The target is the KorC repressor protein of Halopseudomonas xinjiangensis.

Target sequence: MEIPPPYTPKQAYVPTVSLLPYDGGWQAPDREAVRAVLTKAKLDPRLASDFLGVSRKEVNRWTTGEGDVPFACWALLCWRAGVGFTEVWW

Starting antibody Fv, numbered sequentially along each chain: VH: QVQLVQSGAEVKKPGASVKVSCKASGYTITDNPMSWVRQAPGQGLEWMGVIKKDGETKYAQKLQGRVTMTTDTSTSTAYMELRSLRSDDTAVYYCARIDKVAMDVWGQGTTVTVSS VL: DIQMTQSPSSLSASVGDRVTITCRASEDVFVYLSWYQQKPGKAPKLLIYAAEALETGVPSRFSGSGSGTDFTLTISSLQPEDFATYYCQQSKKLATFGQGTKLEIK

Predicted complex (target, then binder):
Amino acid sequence: MEIPPPYTPKQAYVPTVSLLPYDGGWQAPDREAVRAVLTKAKLDPRLASDFLGVSRKEVNRWTTGEGDVPFACWALLCWRAGVGFTEVWW
Amino acid sequence: QVQLVQSGAEVKKPGASVKVSCKASGYTITDNPMSWVRQAPGQGLEWMGVIKKDGETKYAQKLQGRVTMTTDTSTSTAYMELRSLRSDDTAVYYCARIDKVAMDVWGQGTTVTVSS
Amino acid sequence: DIQMTQSPSSLSASVGDRVTITCRASEDVFVYLSWYQQKPGKAPKLLIYAAEALETGVPSRFSGSGSGTDFTLTISSLQPEDFATYYCQQSKKLATFGQGTKLEIK
């Protein structure tokens, strides 16, 4: 029996402009970044709804690109996923 | 269109003070923090401090107690005053606007020479 | 204070070369790192912000990467106007610059 070779899946990308402070040039991520961060945070839409205190319908809108994720929600998702947001000194 | 224009060169003796101005145009000066950076001849860039949008200041530790940064919104002008000058304060002094957590617009620089 | 160490301190390269400059922070600065170019007698010019984002008007041959403590500026095909000194700068805490990297024509 032949063992398939291992392959390296592409790492999820989080645009660094989505990691800027809200008043420091922040740009909302696209749906692909939202999906990647949810996966890294180990959150499906139901768990994300519970974690963020928003409806599952809103989370689904972000994952399909029908609406932008709000900054505060994005910051919490990134924090949960280990993509640390931190306050800048300036 | 955003522009920072600094005051002219200064020659000072040790122990004196210098006050460099930085006039902003093309934006409202209190919408962004303003940083000051100096560069001694043949040396790298040295951060001096920042005045934030709310007027709070933070200074580099080595300059604490000798430097004051202010803004005058009526004239759209930022100021940096350095007191008790020493010969090793000889440098080009820059103002720089902070946007996108970076210094996106710089003044042309002001040469300050401190000689006995 | 967060110390920023650039490597190399200087290098010589030819037009068309690929150039890589590194910057290491003494502690985690996340993605709050910027790169500047300075030519003699001129003010610095912002190239890269947020570690990887290209400032408006900067040629696409410039790119930045990294997060945390290790960052890289790359020039994919060196042009005559790129001979300058390059500085990294962290904005996580009280700002600090790297010591600079002088890029000279070979």

All structures and binding outcomes here are computer predictions, not measurements.

## Variant 1

Does light-chain A50->H bring a gain, a loss or no change in predicted binding? A large loss.

In CDR-L2, A50 lies against target T16 and L20, and its backbone hydrogen-bonds to T16. With histidine, the complex cannot be modelled reliably. A ring probably needs more room than this spot beside the target's helix offers. The starting design remains the baseline.

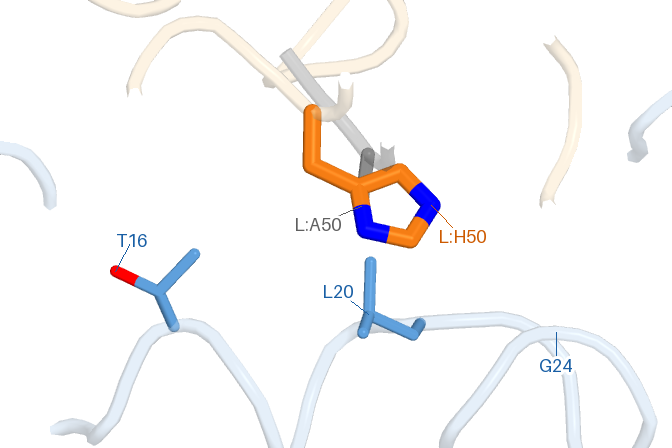
Light-chain A50->H near target T16, L20 and G24, with the old side chain gray, the new one orange and the target's residues blue. In every panel, a dashed line is a polar contact in that particular model; some don't hold up in repeat predictions, and the text doesn't count them.

## Variant 2

Is the light-chain K92->R variant predicted to bind more tightly or more loosely than the baseline? Neither; the two are about level.

K92, in CDR-L3, rests against target T86 and forms a backbone-to-backbone hydrogen bond with W89. Arginine preserves both, along with the positive charge. It adds a hydrogen bond to T86, to no evident benefit, and is not kept.

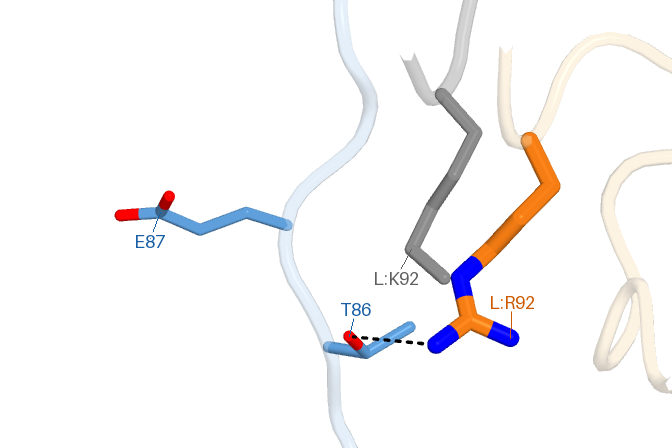
Light-chain K92->R beside target T86 and E87.

## Variant 3

How does light-chain K92->P alter the modelled interaction? It leaves its strength about the same.

Proline still touches target T86 and accepts a backbone hydrogen bond from W89. Elsewhere, heavy-chain P33 reaches target W90 while light-chain A50 leaves L20. Lysine's charge appears dispensable in this setting, and the baseline stands.

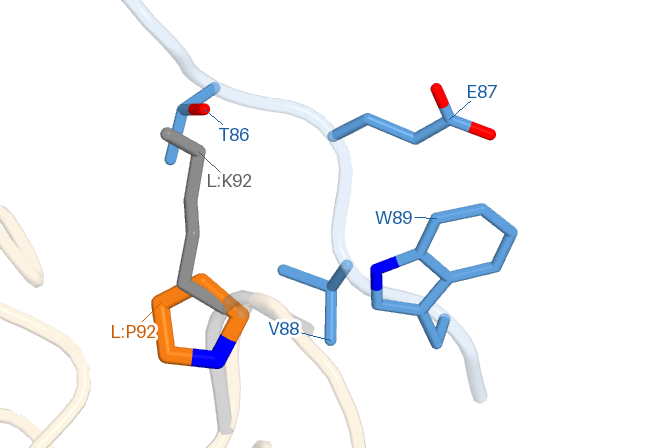
Light-chain K92->P with target T86, E87, V88 and W89.

## Variant 4

What do heavy-chain D99->F and V101->L together do to predicted binding? They bring a gain.

Both lie in CDR-H3. D99 has no lasting contact, whereas phenylalanine covers target G24 and G25, whose lack of side chains lets a ring approach the backbone. Leucine retains valine's contacts with target L20 and P21 and extends to V88 and W90. Between them, heavy-chain K100 now meets target L20 and bonds to the G24 backbone.

Broader nonpolar contact plausibly explains the gain, though the credit cannot be divided. Both replacements enter the baseline.

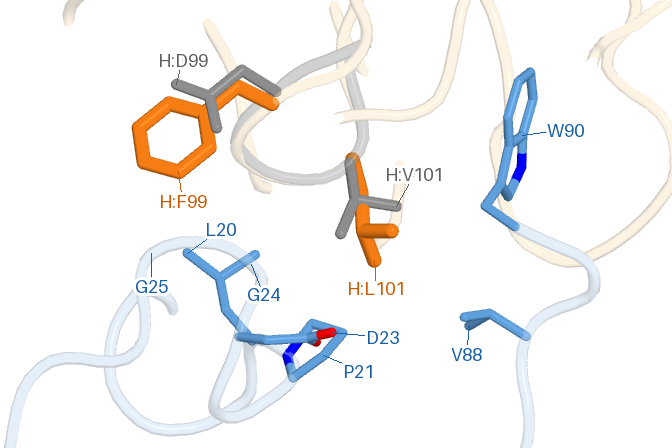
Heavy-chain D99->F and V101->L among target L20, P21, G24, G25, V88 and W90.

## Variant 5

With light-chain Y32->S and L94->R, is the expected binding tighter or looser? Neither; it roughly matches the baseline.

In CDR-L1, Y32 hydrogen-bonds to the target's L19 backbone and contacts T86 and V88, while serine only grazes T86. At 94, arginine lies against target W89 as leucine does. New contacts from heavy-chain L101 to target T86 and light-chain F30 to target F85 may offset the missing ring. Neither replacement is kept.

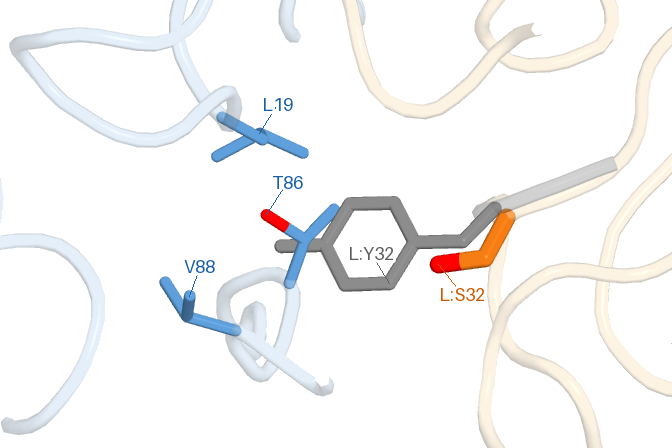
Light-chain Y32->S near target L19, T86 and V88.

## Variant 6

How do heavy-chain S35->I and L101->I affect the predicted interaction? They weaken it.

S35, in CDR-H1, brushes target W90, and isoleucine there makes no lasting contact. I101 reaches the same target residues as leucine: L20, P21, V88 and W90. However, light-chain K92 and K93 lose backbone hydrogen bonds to target W89 and W90, respectively. Either branched side chain might disturb the fit around these tryptophans. The baseline is unchanged.

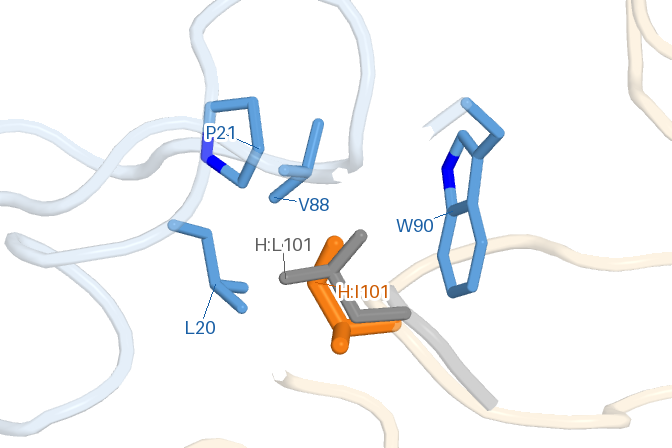
Heavy-chain L101->I among target L20, P21, V88 and W90.

## Variant 7

Is light-chain A95->F a gain, a loss or neutral for computed binding? A gain.

Both side chains contact target W90 from CDR-L3, but phenylalanine offers the indole a much broader nonpolar surface. Heavy-chain P33 also joins in at W90. This seems to outweigh several lost contacts, including the hydrogen bond from heavy-chain K52 to the target's W89 backbone. F95 is carried forward, and as the sole replacement it earns the credit.

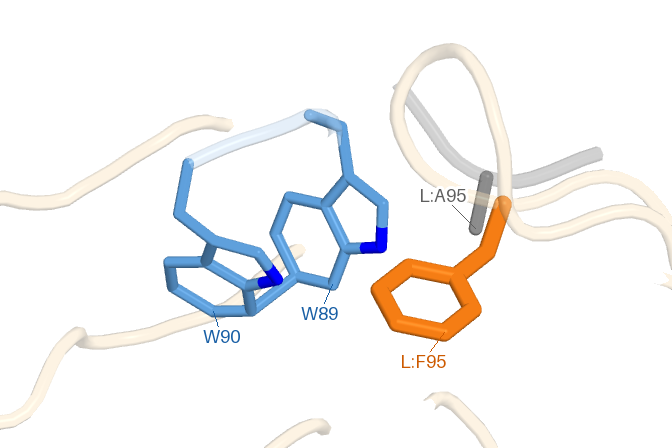
Light-chain A95->F beside target W89 and W90.

## Variant 8

Do heavy-chain K52->N and I98->L tighten or loosen predicted binding? They loosen it.

K52 in CDR-H2 and I98 in CDR-H3 both flank target W90. The shorter asparagine maintains contact, but leucine hardly reaches the ring. A less snug enclosure of W90 is a reasonable explanation, although neither replacement is tested alone. Both are dropped.

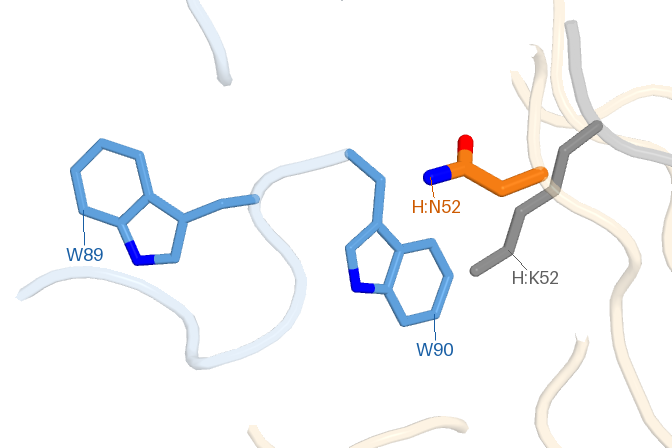
Heavy-chain K52->N near target W89 and W90.

## Variant 9

What happens to the modelled interaction with heavy-chain K100->L and light-chain S91->Y? It is greatly diminished.

K100 touches target L20 and bonds to the G24 backbone, while S91 has no persistent contact in this baseline. The variant yields no trustworthy binding geometry, so its contacts cannot be compared. Tyrosine may crowd CDR-L3, or leucine may unsettle CDR-H3. The baseline stays.

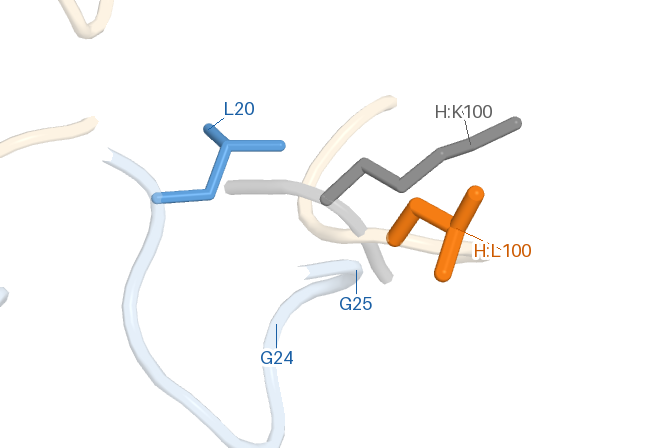
Heavy-chain K100->L near target L20, G24 and G25.

## Variant 10

Do heavy-chain F99->Q and L101->E, with light-chain A50->I, raise or lower predicted affinity? They lower it sharply.

Glutamine gives up the ring's contact with target G24 and G25. Glutamate hydrogen-bonds to target W90, but loses V88 and puts a charge beside nonpolar L20 and P21. Isoleucine touches target T16, V17 and L20 without alanine's backbone bond to T16.

The binder shifts on the target, and heavy-chain K100 loses its bond to G24. Any of the replacements could be responsible, and none is retained.

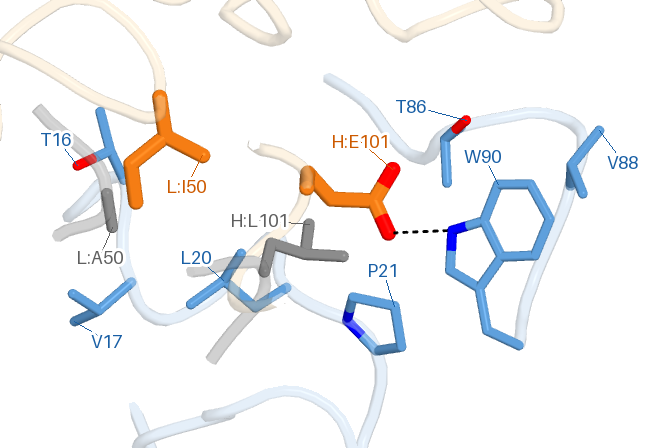
Heavy-chain L101->E and light-chain A50->I with target T16, V17, L20, P21, V88 and W90.

## Variant 11

Is a variant with heavy-chain F99->D and light-chain S91->M and F95->A expected to bind more tightly or more loosely? More loosely.

Methionine gains contact and a backbone hydrogen bond with target W90, which A95 still touches. But aspartate leaves target G24 and G25, and heavy-chain K100 loses both L20 and G24. Removing the two rings probably costs more than methionine supplies, consistent with the earlier benefit of F95. The baseline holds.

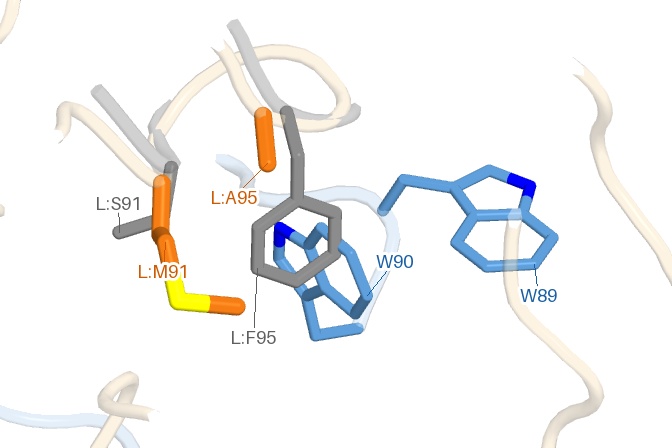
Light-chain S91->M and F95->A beside target W89 and W90.

## Variant 12

How do light-chain A53->W and K92->M change the computed interaction? It becomes weaker.

A53 only skims target V17, whereas tryptophan leans on it and hydrogen-bonds to T16. Methionine trades lysine's faint contacts with target T86 and V88 for one with E87. Meanwhile, light-chain F30, Y49 and E52 lose interactions with target L19, V17 and the T16 backbone, respectively. The bulky indole may displace its neighbours along the helix. Neither replacement is adopted.

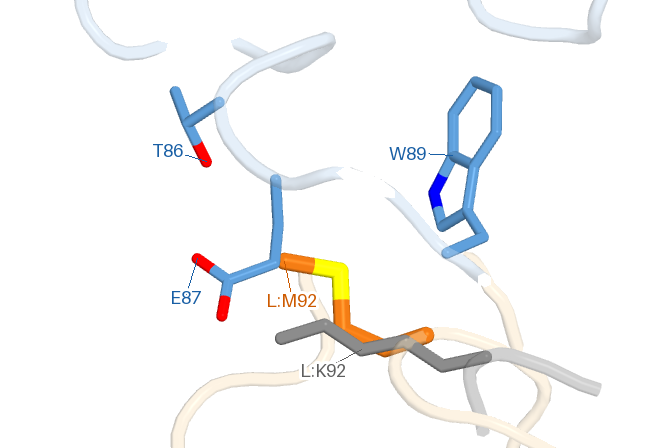
Light-chain K92->M near target T86, E87 and W89.

## Variant 13

Do heavy-chain I29->L and M34->L, with light-chain K92->N, give a predicted gain, loss or no change? A gain.

Neither CDR-H1 position makes lasting target contact before or after, so any effect there is presumably indirect. Asparagine settles against target E87, where lysine only brushes T86 and V88. Heavy-chain K52 recovers its bond to the target's W89 backbone, and light-chain F30 and Y32 reach target T86 and G84. Heavy-chain P33 and I98 lose W90.

The target's C-terminal loop seems to seat differently, though no single replacement can be credited. All three join the baseline.

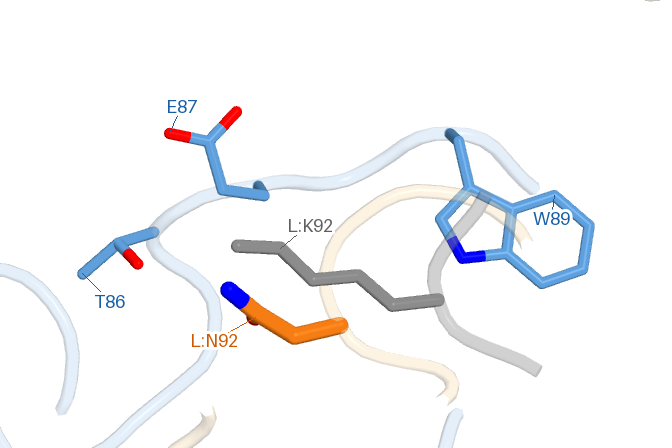
Light-chain K92->N near target T86, E87 and W89.

## Variant 14

With heavy-chain L101->I and light-chain Y49->W and S91->D, is modelled binding tighter or looser? Much looser.

In the baseline, L101 contacts target P21, W89 and W90, the framework residue Y49 meets target L20, and S91 forms a backbone hydrogen bond with target W89. No dependable complex emerges for the variant. Altered shape at 101, extra bulk at 49 or a charge near the tryptophans could each interfere. All are discarded.

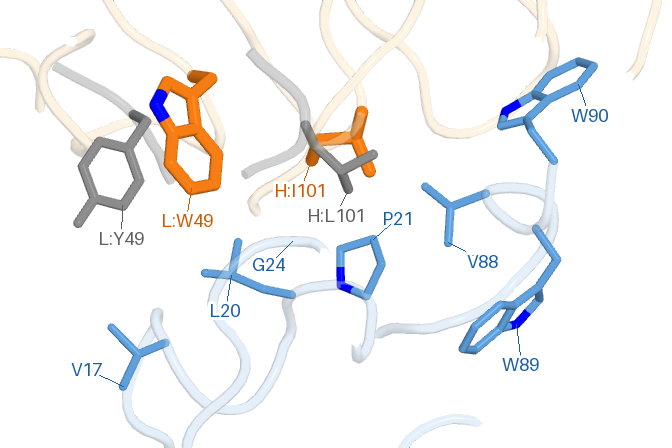
Heavy-chain L101->I and light-chain Y49->W with target V17, L20, P21, W89 and W90.

## Variant 15

What is the expected effect of heavy-chain F99->L and light-chain L94->V on the interaction? It is strongly diminished.

Leucine at 99 reaches target G24 but no longer G25. Valine at 94 leaves target W89 and just grazes V88 and W90. Heavy-chain K52 and light-chain S91 also lose their hydrogen bonds to W89. Both replacements remain hydrophobic, which suggests that reach and shape matter too. The baseline is retained.

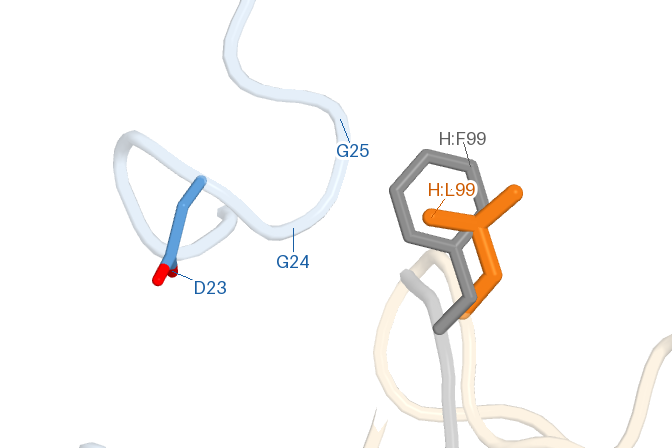
Heavy-chain F99->L beside target D23, G24 and G25.

## Variant 16

Do heavy-chain F99->D and light-chain N92->K add to or subtract from predicted binding? They subtract a great deal.

Aspartate again loses target G24 and G25. Lysine makes only glancing contact with target E87, V88 and W90, so its charge does not translate into a salt bridge with E87. The binder moves, and heavy-chain K52 and K100 lose their interactions with target W89 and L20. Both reversions may contribute, and neither is kept.

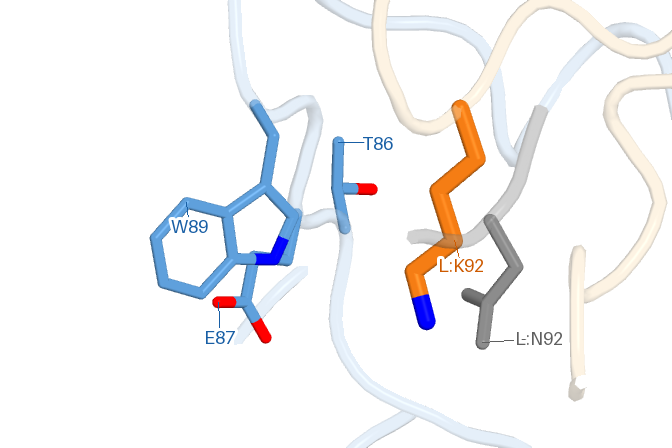
Light-chain N92->K near target T86, E87 and W89.

## Variant 17

Is the light-chain N92->R variant computed to be a tighter or a looser binder? A far looser one.

Arginine contacts target T86 in place of E87. Light-chain K93 also loses E87, light-chain S91 its bond to target W89, and light-chain Y32 its contact with target G84. Arginine is about as good as lysine in the starting design, but this baseline's arrangement appears to depend on the compact asparagine, which stays.

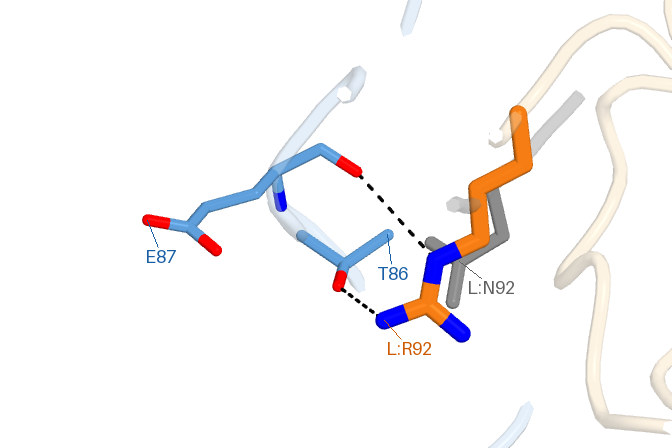
Light-chain N92->R beside target T86 and E87.

## Variant 18

How does light-chain S91->R alter the predicted interaction? It weakens it severely.

Serine's backbone bond to target W89 gives way to arginine lying against W90 and bonding to its backbone. Heavy-chain K52 and L101 and light-chain L94 all lose their hold on W89. The long side chain apparently gains one tryptophan at the expense of the other, and it is not adopted.

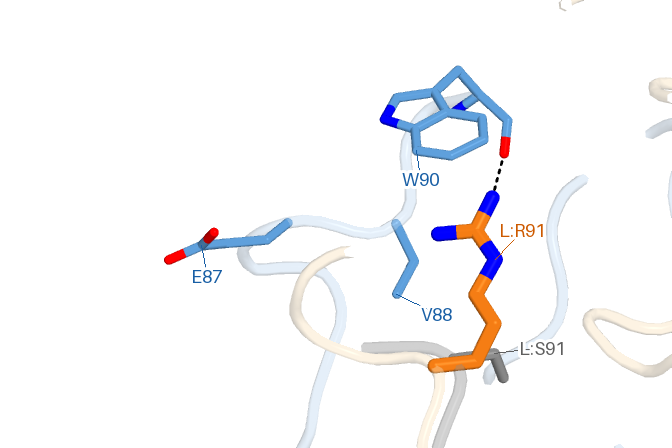
Light-chain S91->R near target E87, V88 and W90.

## What the target favors

The best design is variant 13, predicted to bind far better than the start, with a confidently modelled interface. It carries heavy-chain I29->L, M34->L, D99->F and V101->L, and light-chain K92->N and A95->F.

Final sequence: VH: QVQLVQSGAEVKKPGASVKVSCKASGYTLTDNPLSWVRQAPGQGLEWMGVIKKDGETKYAQKLQGRVTMTTDTSTSTAYMELRSLRSDDTAVYYCARIFKLAMDVWGQGTTVTVSS VL: DIQMTQSPSSLSASVGDRVTITCRASEDVFVYLSWYQQKPGKAPKLLIYAAEALETGVPSRFSGSGSGTDFTLTISSLQPEDFATYYCQQSNKLFTFGQGTKLEIK

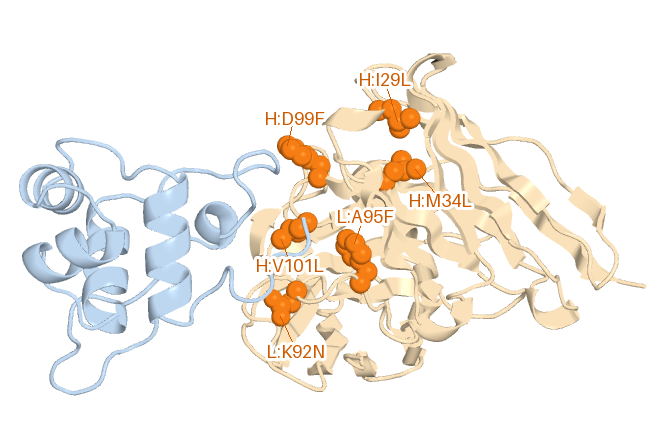
The final complex, with the target pale blue, the binder pale orange and side chains that differ from the start as orange spheres.

The predictions favor substantial nonpolar side chains around target W89 and W90. Light-chain F95 and L94 and heavy-chain V50 meet W89, while heavy-chain L101 spans both tryptophans and target P21. Heavy-chain K52 and light-chain S91 add hydrogen bonds to W89, and compact, neutral light-chain N92 suits the spot beside target E87.

At target G24 and G25, they favor a flat aromatic ring at heavy-chain 99, although it is never varied alone. Nearby, heavy-chain K100 bonds to the G24 backbone, and heavy-chain K53 pairs with target D23. Small light-chain A50 fits against target T16. Light-chain F30 and Y32 cover parts of the loop from G82 to T86, though Y32 can be replaced in one paired variant at no clear predicted cost.

The predictions argue against bulk at light-chain 50 or 91, long basic residues in place of light-chain N92, and removing the rings at heavy-chain 99 or light-chain 95. A new contact or hydrogen bond is a poor trade when it dislodges neighbours from the target's tryptophans or helix.